The target is cyanocobalamin reductase (cyanide-eliminating) from Dinophyceae.

Target sequence: MGGSQSTFQGFHFKEDAFDAEEFQKALSAWLTPMCLDCSRPFLIGWYNQARGTTADGTQQIQGPDDAVAYAIYSVPGYLDVVIEHYARERPSTGFIDGATDAILAQLRQALPAELEAEVVNTDAGPPYYHVQTIGNVCAEDEHLEAKDVDGDDRDDWQEDLSDQLEETRDPKMWGTESEMRRKIFGVNVHPIWGGWYSYRALIVLRKATQASLPQPKPLAFLATEDKKRILAEYNLRHQLCLWRDLADSHPPEKRYSPEEFFFFTETSPDKRRRFLEMKAAHMKAVPPPRWP

Starting minibinder: DDDDDDDDDLTDEEVEEIKAYLKKKHGIDDEDVLDALVEQARENRKKYRKYFKKHGGPPPFFFFGDSDKMFDALADV

Predicted complex (target, then binder):
Amino acid sequence: MGGSQSTFQGFHFKEDAFDAEEFQKALSAWLTPMCLDCSRPFLIGWYNQARGTTADGTQQIQGPDDAVAYAIYSVPGYLDVVIEHYARERPSTGFIDGATDAILAQLRQALPAELEAEVVNTDAGPPYYHVQTIGNVCAEDEHLEAKDVDGDDRDDWQEDLSDQLEETRDPKMWGTESEMRRKIFGVNVHPIWGGWYSYRALIVLRKATQASLPQPKPLAFLATEDKKRILAEYNLRHQLCLWRDLADSHPPEKRYSPEEFFFFTETSPDKRRRFLEMKAAHMKAVPPPRWP
Amino acid sequence: DDDDDDDDDLTDEEVEEIKAYLKKKHGIDDEDVLDALVEQARENRKKYRKYFKKHGGPPPFFFFGDSDKMFDALADV
Repeated sequence: MGGSQSTFQGFHFKEDAFDAEEFQKALSAWLTPMCLDCSRPFLIGWYNQARGTTADGTQQIQGPDDAVAYAIYSVPGYLDVVIEHYARERPSTGFIDGATDAILAQLRQALPAELEAEVVNTDAGPPYYHVQTIGNVCAEDEHLEAKDVDGDDRDDWQEDLSDQLEETRDPKMWGTESEMRRKIFGVNVHPIWGGWYSYRALIVLRKATQASLPQPKPLAFLATEDKKRILAEYNLRHQLCLWRDLADSHPPEKRYSPEEFFFFTETSPDKRRRFLEMKAAHMKAVPPPRWP
Repeated sequence: DDDDDDDDDLTDEEVEEIKAYLKKKHGIDDEDVLDALVEQARENRKKYRKYFKKHGGPPPFFFFGDSDKMFDALADV
């Protein structure tokens, strides 16, 4: 608790003109010891306008349209934080969410109460938020869809990929409607991390409004051939994570370690728990929580 | 009727592609570890099939693009 209070000192509701970029730096400094980072600032109105009214099960962010918000995401190394949390708390379930929720609870305590921050674990819906849109509206990452592939051959490429998807997507699994079996889902790629990051939380500063915050242009850094390979691998072989590393023109700074790859792609709770037990048993000493 | 989940098994060619990727991109050379990760991929595919079937299609968060949510949902506790 203690040191986290000093990190956010000086951030007050509007009387000194809230500085969304300075808050981003403070938030990032608070998060990075835990292998988390935050997005660039956005106004919830940008997100809500981009989403409009949709039937995909996601909700609008509640609050004033010019309230400042940030997304939080994990970067390579976060498994060590999950292991340390397991060693301290020995939860029976919720290994990743338990670690994340403990961090978010400390963040809520560290933030000045006058900001009236709402901090939400985005894995624990409802409400569900469309994190791809968050990254897009604040230019934190590139949101890539089939329509973003440049070139005269885009329509042929898109039709060929949709044909491949329809051939591989079992109707018993995807339903009998061909639209879903042919749909090319979008994906976000980070200019630093590639696909080796995962959104974990949303922070809305309900009393920190900044209508004058300029919205950046959507980020567009991927080369055309990278876009094609990323979309194809994401849609055809999502679970192999090949797509996370296919930005050849702009390679990721860091990847999951083999243990991180194993753990984050493991879907058996018993295998996840046994892995955490083994790691905790080999710790010489359990370090204290990393939050300041 | 015979619904053995073997219908979703990876082909030998798919297995070799997965192993080649893991060696090249993740630096994993231990063949026992490679075999374990291939088995993990098979099991995950079976869980995706069961989950999609139970819910009549892909889970809601699949459309959100967050890669780790799919794995976490299948590990649901």

All structures and outcomes here are computed rather than measured, with each effect judged by comparing predicted interfaces.

## Variant 1: R45P + G65E

R45P + G65E ranks far lower than the starting design, which remains the parent until a variant outranks it. The binder's Arg45, in helix 2, only grazes target Gln239, while its loop residue Gly65 brushes target Gln132, Gly186 and Tyr234. With both edits, the binder cannot be placed reliably. Proline may disrupt the helix, or glutamate may crowd the loop.

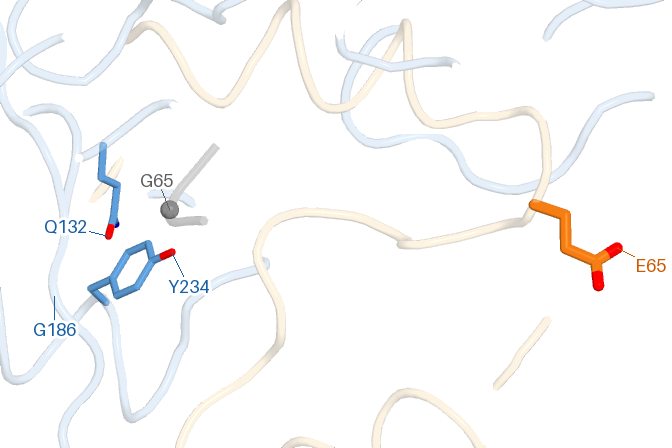
G65E laid onto the parent's pose near target Gln132, Gly186 and Tyr234, with the old residue gray, the new one orange and the target blue. Dashes in these pictures mark polar contacts in a single prediction; the text follows the consensus of the predictions, so the two can differ.

## Variant 2: G65P

G65P is a large predicted loss. The glycine's light contacts again give way to an uncertain binding pose. This loop position probably needs glycine's small size or its freedom to adopt unusual backbone angles.

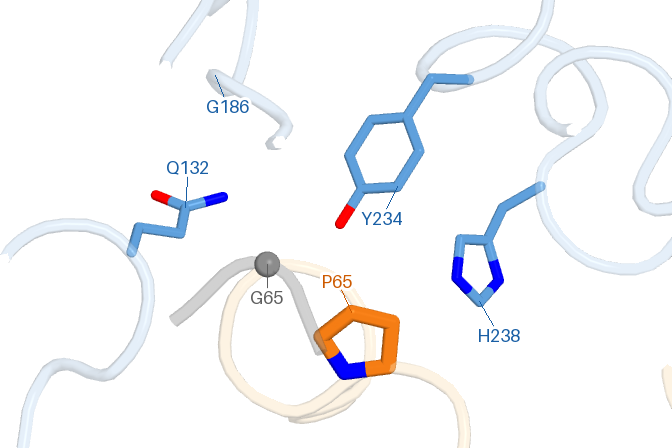
G65P laid onto the parent's pose, with target Gln132, Gly186, Tyr234 and His238.

## Variant 3: I18F

I18F ranks far higher and becomes the parent. In helix 1, isoleucine rests against target Leu240, whereas phenylalanine reaches both Leu240 and Phe261. The larger ring likely fills this hydrophobic patch more completely.

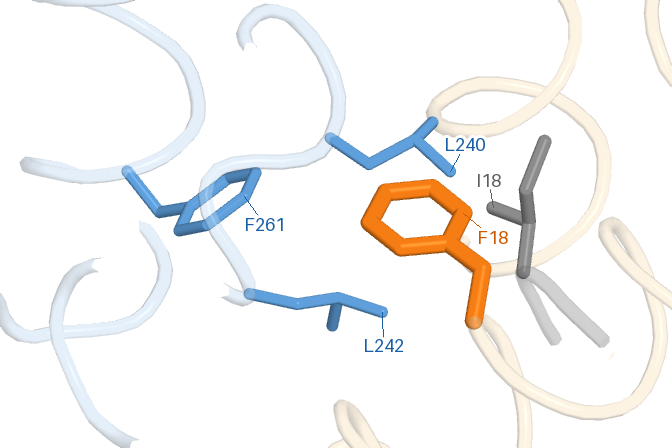
I18F beside target Leu240, Leu242 and Phe261.

## Variant 4: S67Q

S67Q is expected to help and is carried forward. In the loop before helix 3, serine hydrogen-bonds to target Gly195, Tyr197 and Arg244 and touches Trp243. Glutamine instead lies against target Tyr197 and Trp243, so its longer side chain may cover these aromatics better. Helix 1 also gains polar contacts, including a salt bridge from binder Glu17 to target Arg237.

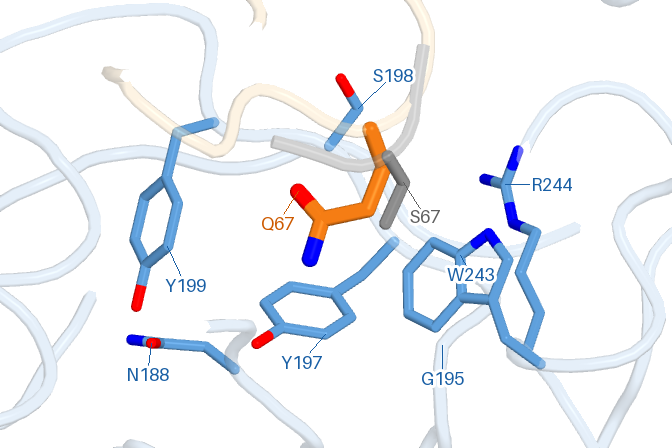
S67Q among target residues including Gly195, Tyr197, Trp243 and Arg244.

## Variant 5: N44L + G57L

N44L + G57L ranks far lower. The binder's Asn44, in helix 2, hydrogen-bonds to target Thr267 and the Thr265 backbone; leucine gives up those bonds and touches target Gln239. In the loop, position 57 loses its faint contact with target Met173. The missing hydrogen bonds are a plausible cause, but replacing a flexible glycine could also matter.

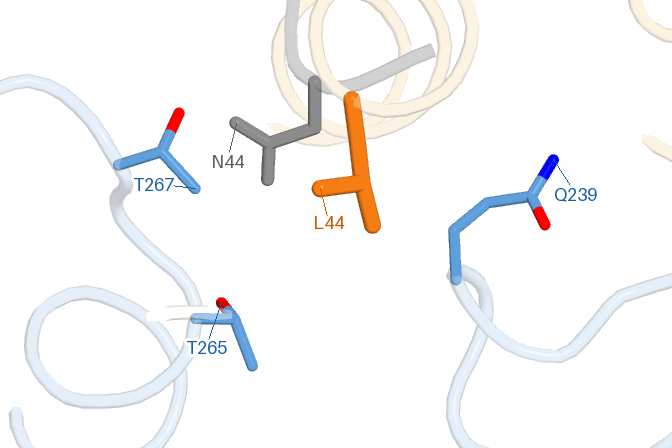
N44L with target Gln239, Thr265 and Thr267.

## Variant 6: K69R

K69R leaves the ranking about the same and is not kept. In helix 3, lysine touches target Asp123 and hydrogen-bonds to its backbone. Arginine forms a salt bridge with that aspartate and bonds to the target's Thr122 backbone instead. Either positive side chain seems to suit this acidic spot.

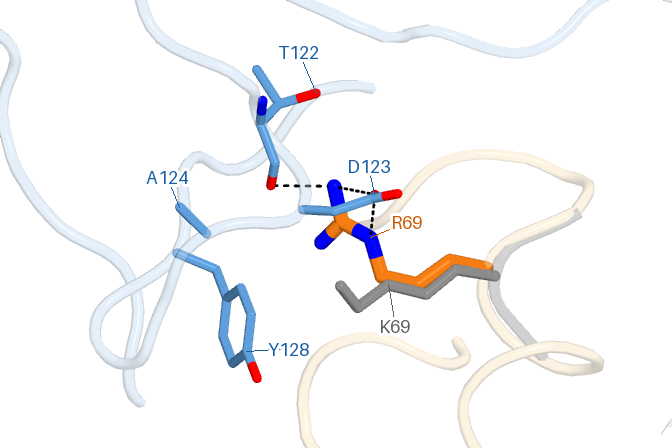
K69R near target Thr122, Asp123, Ala124 and Tyr128.

## Variant 7: Q67S + A75M

Q67S + A75M is a predicted loss. Serine restores its earlier loop hydrogen bonds but gives up packing against target Tyr197. In helix 3, methionine keeps alanine's contacts with target Thr267 and Pro269 and adds Arg272. Undoing the helpful S67Q could explain the drop, leaving methionine's own effect unknown.

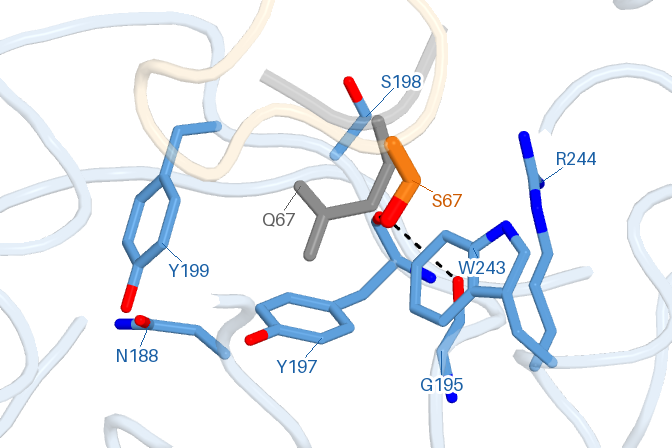
Q67S with target residues including Gly195, Tyr197, Trp243 and Arg244.

## Variant 8: Y21F + D72E

Y21F + D72E ranks about level with the parent. In helix 1, removing the tyrosine hydroxyl costs a hydrogen bond to the target's Cys241 backbone, but phenylalanine nestles against target Trp196, Cys241, Leu242 and Phe261. In helix 3, the longer acid shifts its salt bridge from target Arg272 to Arg200 and sits near the like-charged Asp97 and Asp123. These trades may cancel out.

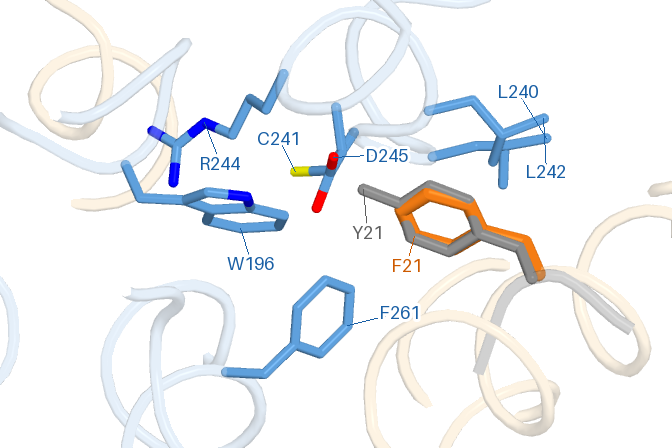
Y21F amid target residues including Trp196, Cys241, Leu242 and Phe261.

## Variant 9: D68T

D68T is expected to hurt badly. At the start of helix 3, the binder's Asp68 forms salt bridges with target Arg200 and Arg244 and a hydrogen bond with Tyr256. Threonine retains only a contact with target Ser198. A neutral side chain apparently cannot replace a carboxylate that engages two arginines.

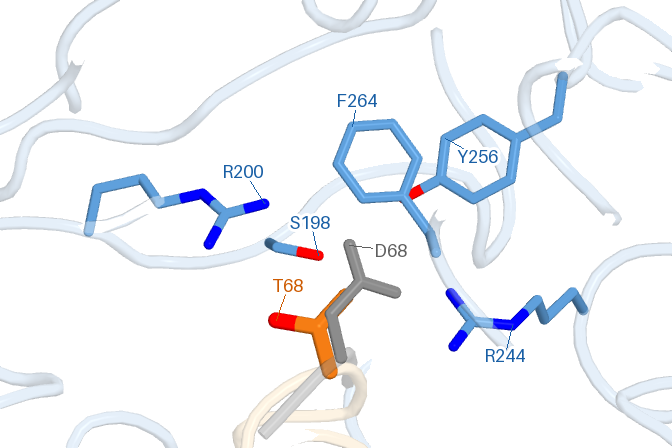
D68T with target Ser198, Arg200, Arg244, Tyr256 and Phe264.

## Variant 10: Q67E

With Q67E, the design ranks lower. This loop residue keeps its contact with target Trp243 but leaves Tyr197 for His238 and Arg244. Binder Phe64 also loses a backbone hydrogen bond to target Val131. Since glutamate and glutamine are similar in size, the site seems to prefer the neutral amide.

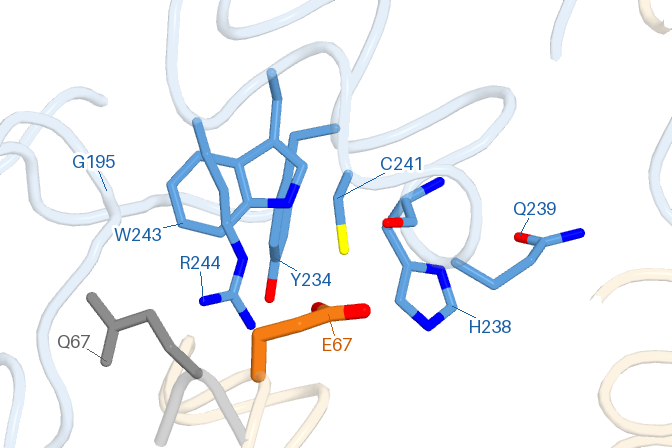
Q67E near target residues including His238, Trp243 and Arg244.

## Variant 11: R45E

R45E brings a predicted loss. From helix 2, arginine only skims target Arg237, Gln239 and Leu240, and glutamate skims Gln239 alone. Binder Gln40 loses a hydrogen bond to target Glu266, but the edited residue's own contacts do not explain the result.

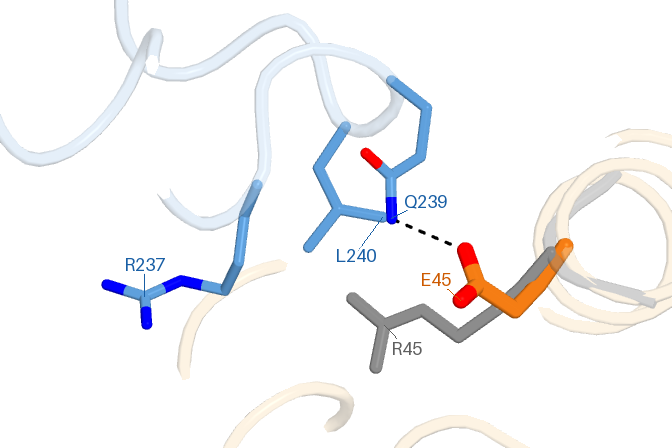
R45E beside target Arg237, Gln239 and Leu240.

## Variant 12: R49K + F64N

R49K + F64N makes little difference to the ranking. In helix 2, lysine touches target Met173 just as arginine does. In the loop, asparagine loses phenylalanine's packing against target Thr58 and Tyr128 but bonds to the Tyr129 backbone. Contact with target His130 and backbone hydrogen bonds to Val131 and Gln132 survive, suggesting that the main chain matters more here than the ring.

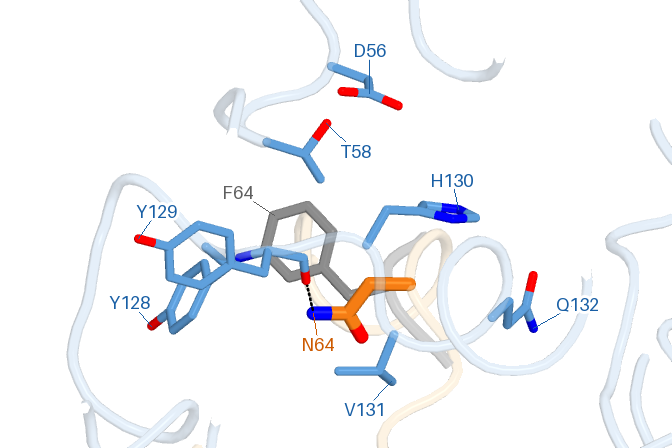
F64N with target residues including Thr58, Tyr128, Tyr129, His130 and Val131.

## Variant 13: F63Y

F63Y is predicted to be roughly neutral. Both rings lean on target Phe185 from the binder's loop, and tyrosine also reaches target Met180. The added hydroxyl appears to be tolerated without offering an advantage.

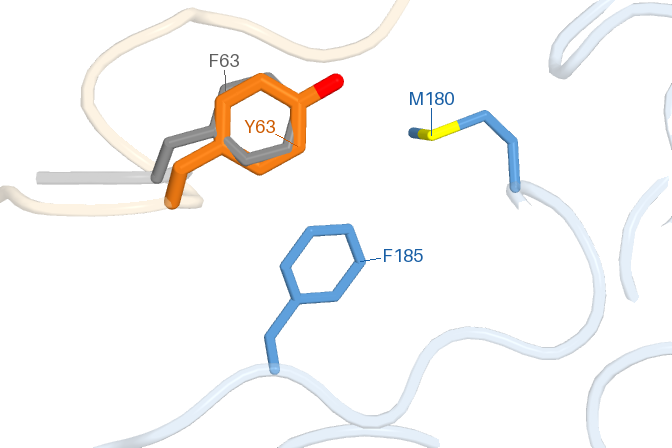
F63Y next to target Met180 and Phe185.

## Variant 14: H26L + K53R

H26L + K53R is a predicted gain, and both edits join the parent. In helix 1, leucine keeps histidine's contacts with target Trp196 and Phe261, loses its packing and hydrogen bond with Tyr256, and picks up Arg255. In helix 2, lysine has no consistent partner, whereas arginine forms a salt bridge with target Asp170 and touches Met173. A more hydrophobic side chain beside the aromatics, the new charge pair, or both could be responsible.

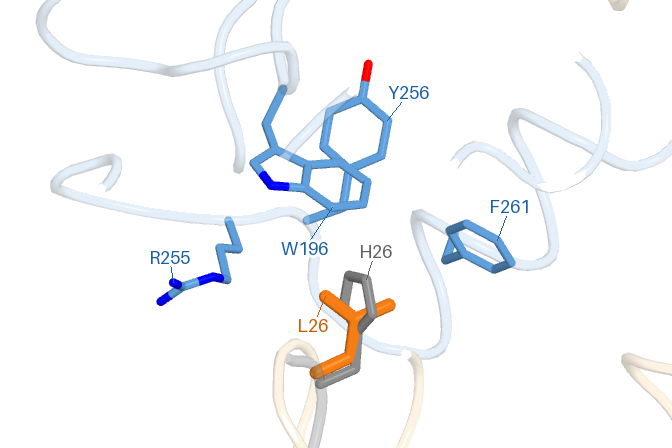
H26L with target Trp196, Arg255, Tyr256 and Phe261.

## Variant 15: Y21F + K69R

Y21F + K69R roughly ties with the new parent. Phenylalanine in helix 1 preserves packing against target Trp196, Cys241 and Leu242, but loses the Cys241 hydrogen bond and the Asp245 contact. Arginine in helix 3 swaps a hydrogen bond to the target's Asp123 backbone for a salt bridge with its side chain. Both edits again look like even exchanges.

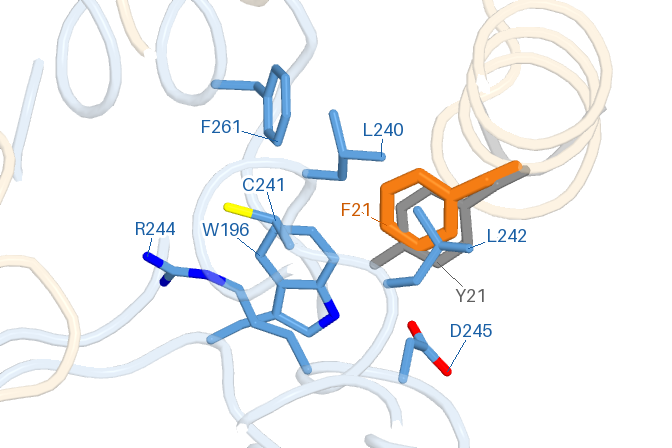
Y21F near target residues including Trp196, Cys241, Leu242 and Asp245.

## Variant 16: A41Q + F64N

The ranking hardly moves with A41Q + F64N, so neither edit is kept. In helix 2, alanine just brushes target Leu240, while glutamine packs against it and bonds to the target's Gln239 backbone. In the loop, asparagine loses target Thr58 but holds the His130 contact and the Val131 backbone bond. Binder Phe63 loses a hydrogen bond to target Gln132, which may offset the additions.

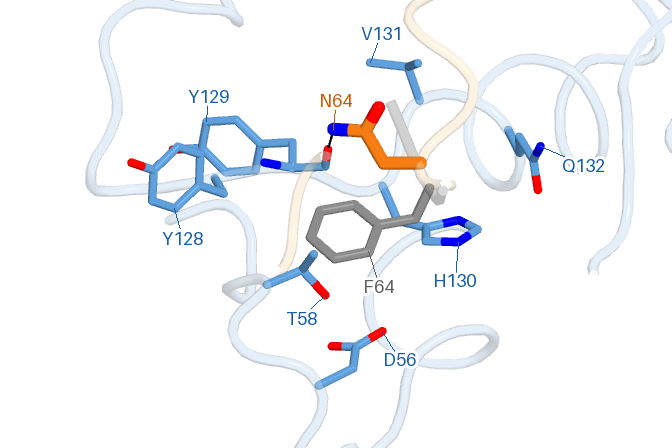
F64N with target residues including Thr58, His130, Val131 and Gln132.

## What the target wants

The best design is variant 14, which carries I18F + H26L + K53R + S67Q. It ranks far higher than the start, and its interface is predicted with confidence.

Final sequence: DDDDDDDDDLTDEEVEEFKAYLKKKLGIDDEDVLDALVEQARENRKKYRKYFRKHGGPPPFFFFGDQDKMFDALADV

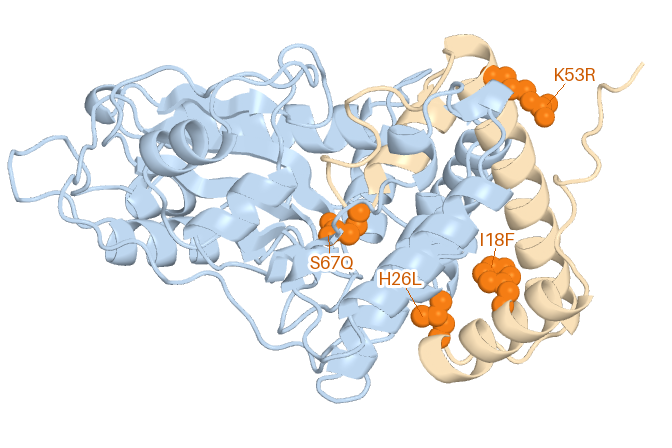
The final complex, with the target pale blue, the binder pale orange and side chains that differ from the start as orange spheres.

The predictions favor a hydrophobic face on helix 1, above all phenylalanine at binder position 18 against target Leu240 and Phe261. Binder Leu26 and Arg53 are favored as a pair, meeting the target's aromatics and its Asp170, respectively. Where the binder's loop runs into helix 3, the preferences are glycine at 65, glutamine over serine or glutamate at 67, and aspartate at 68 to engage target Arg200 and Arg244.

Other binder positions look more forgiving: either aromatic tried at 63, either positive residue at 69 and, judging from paired edits, phenylalanine at 21 or asparagine at 64. The predictions argue against proline at 65, threonine at 68 and glutamate at 45 or 67. They also favor keeping the binder's hydrogen-bonding Asn44 and flexible Gly57 over replacing both with leucine.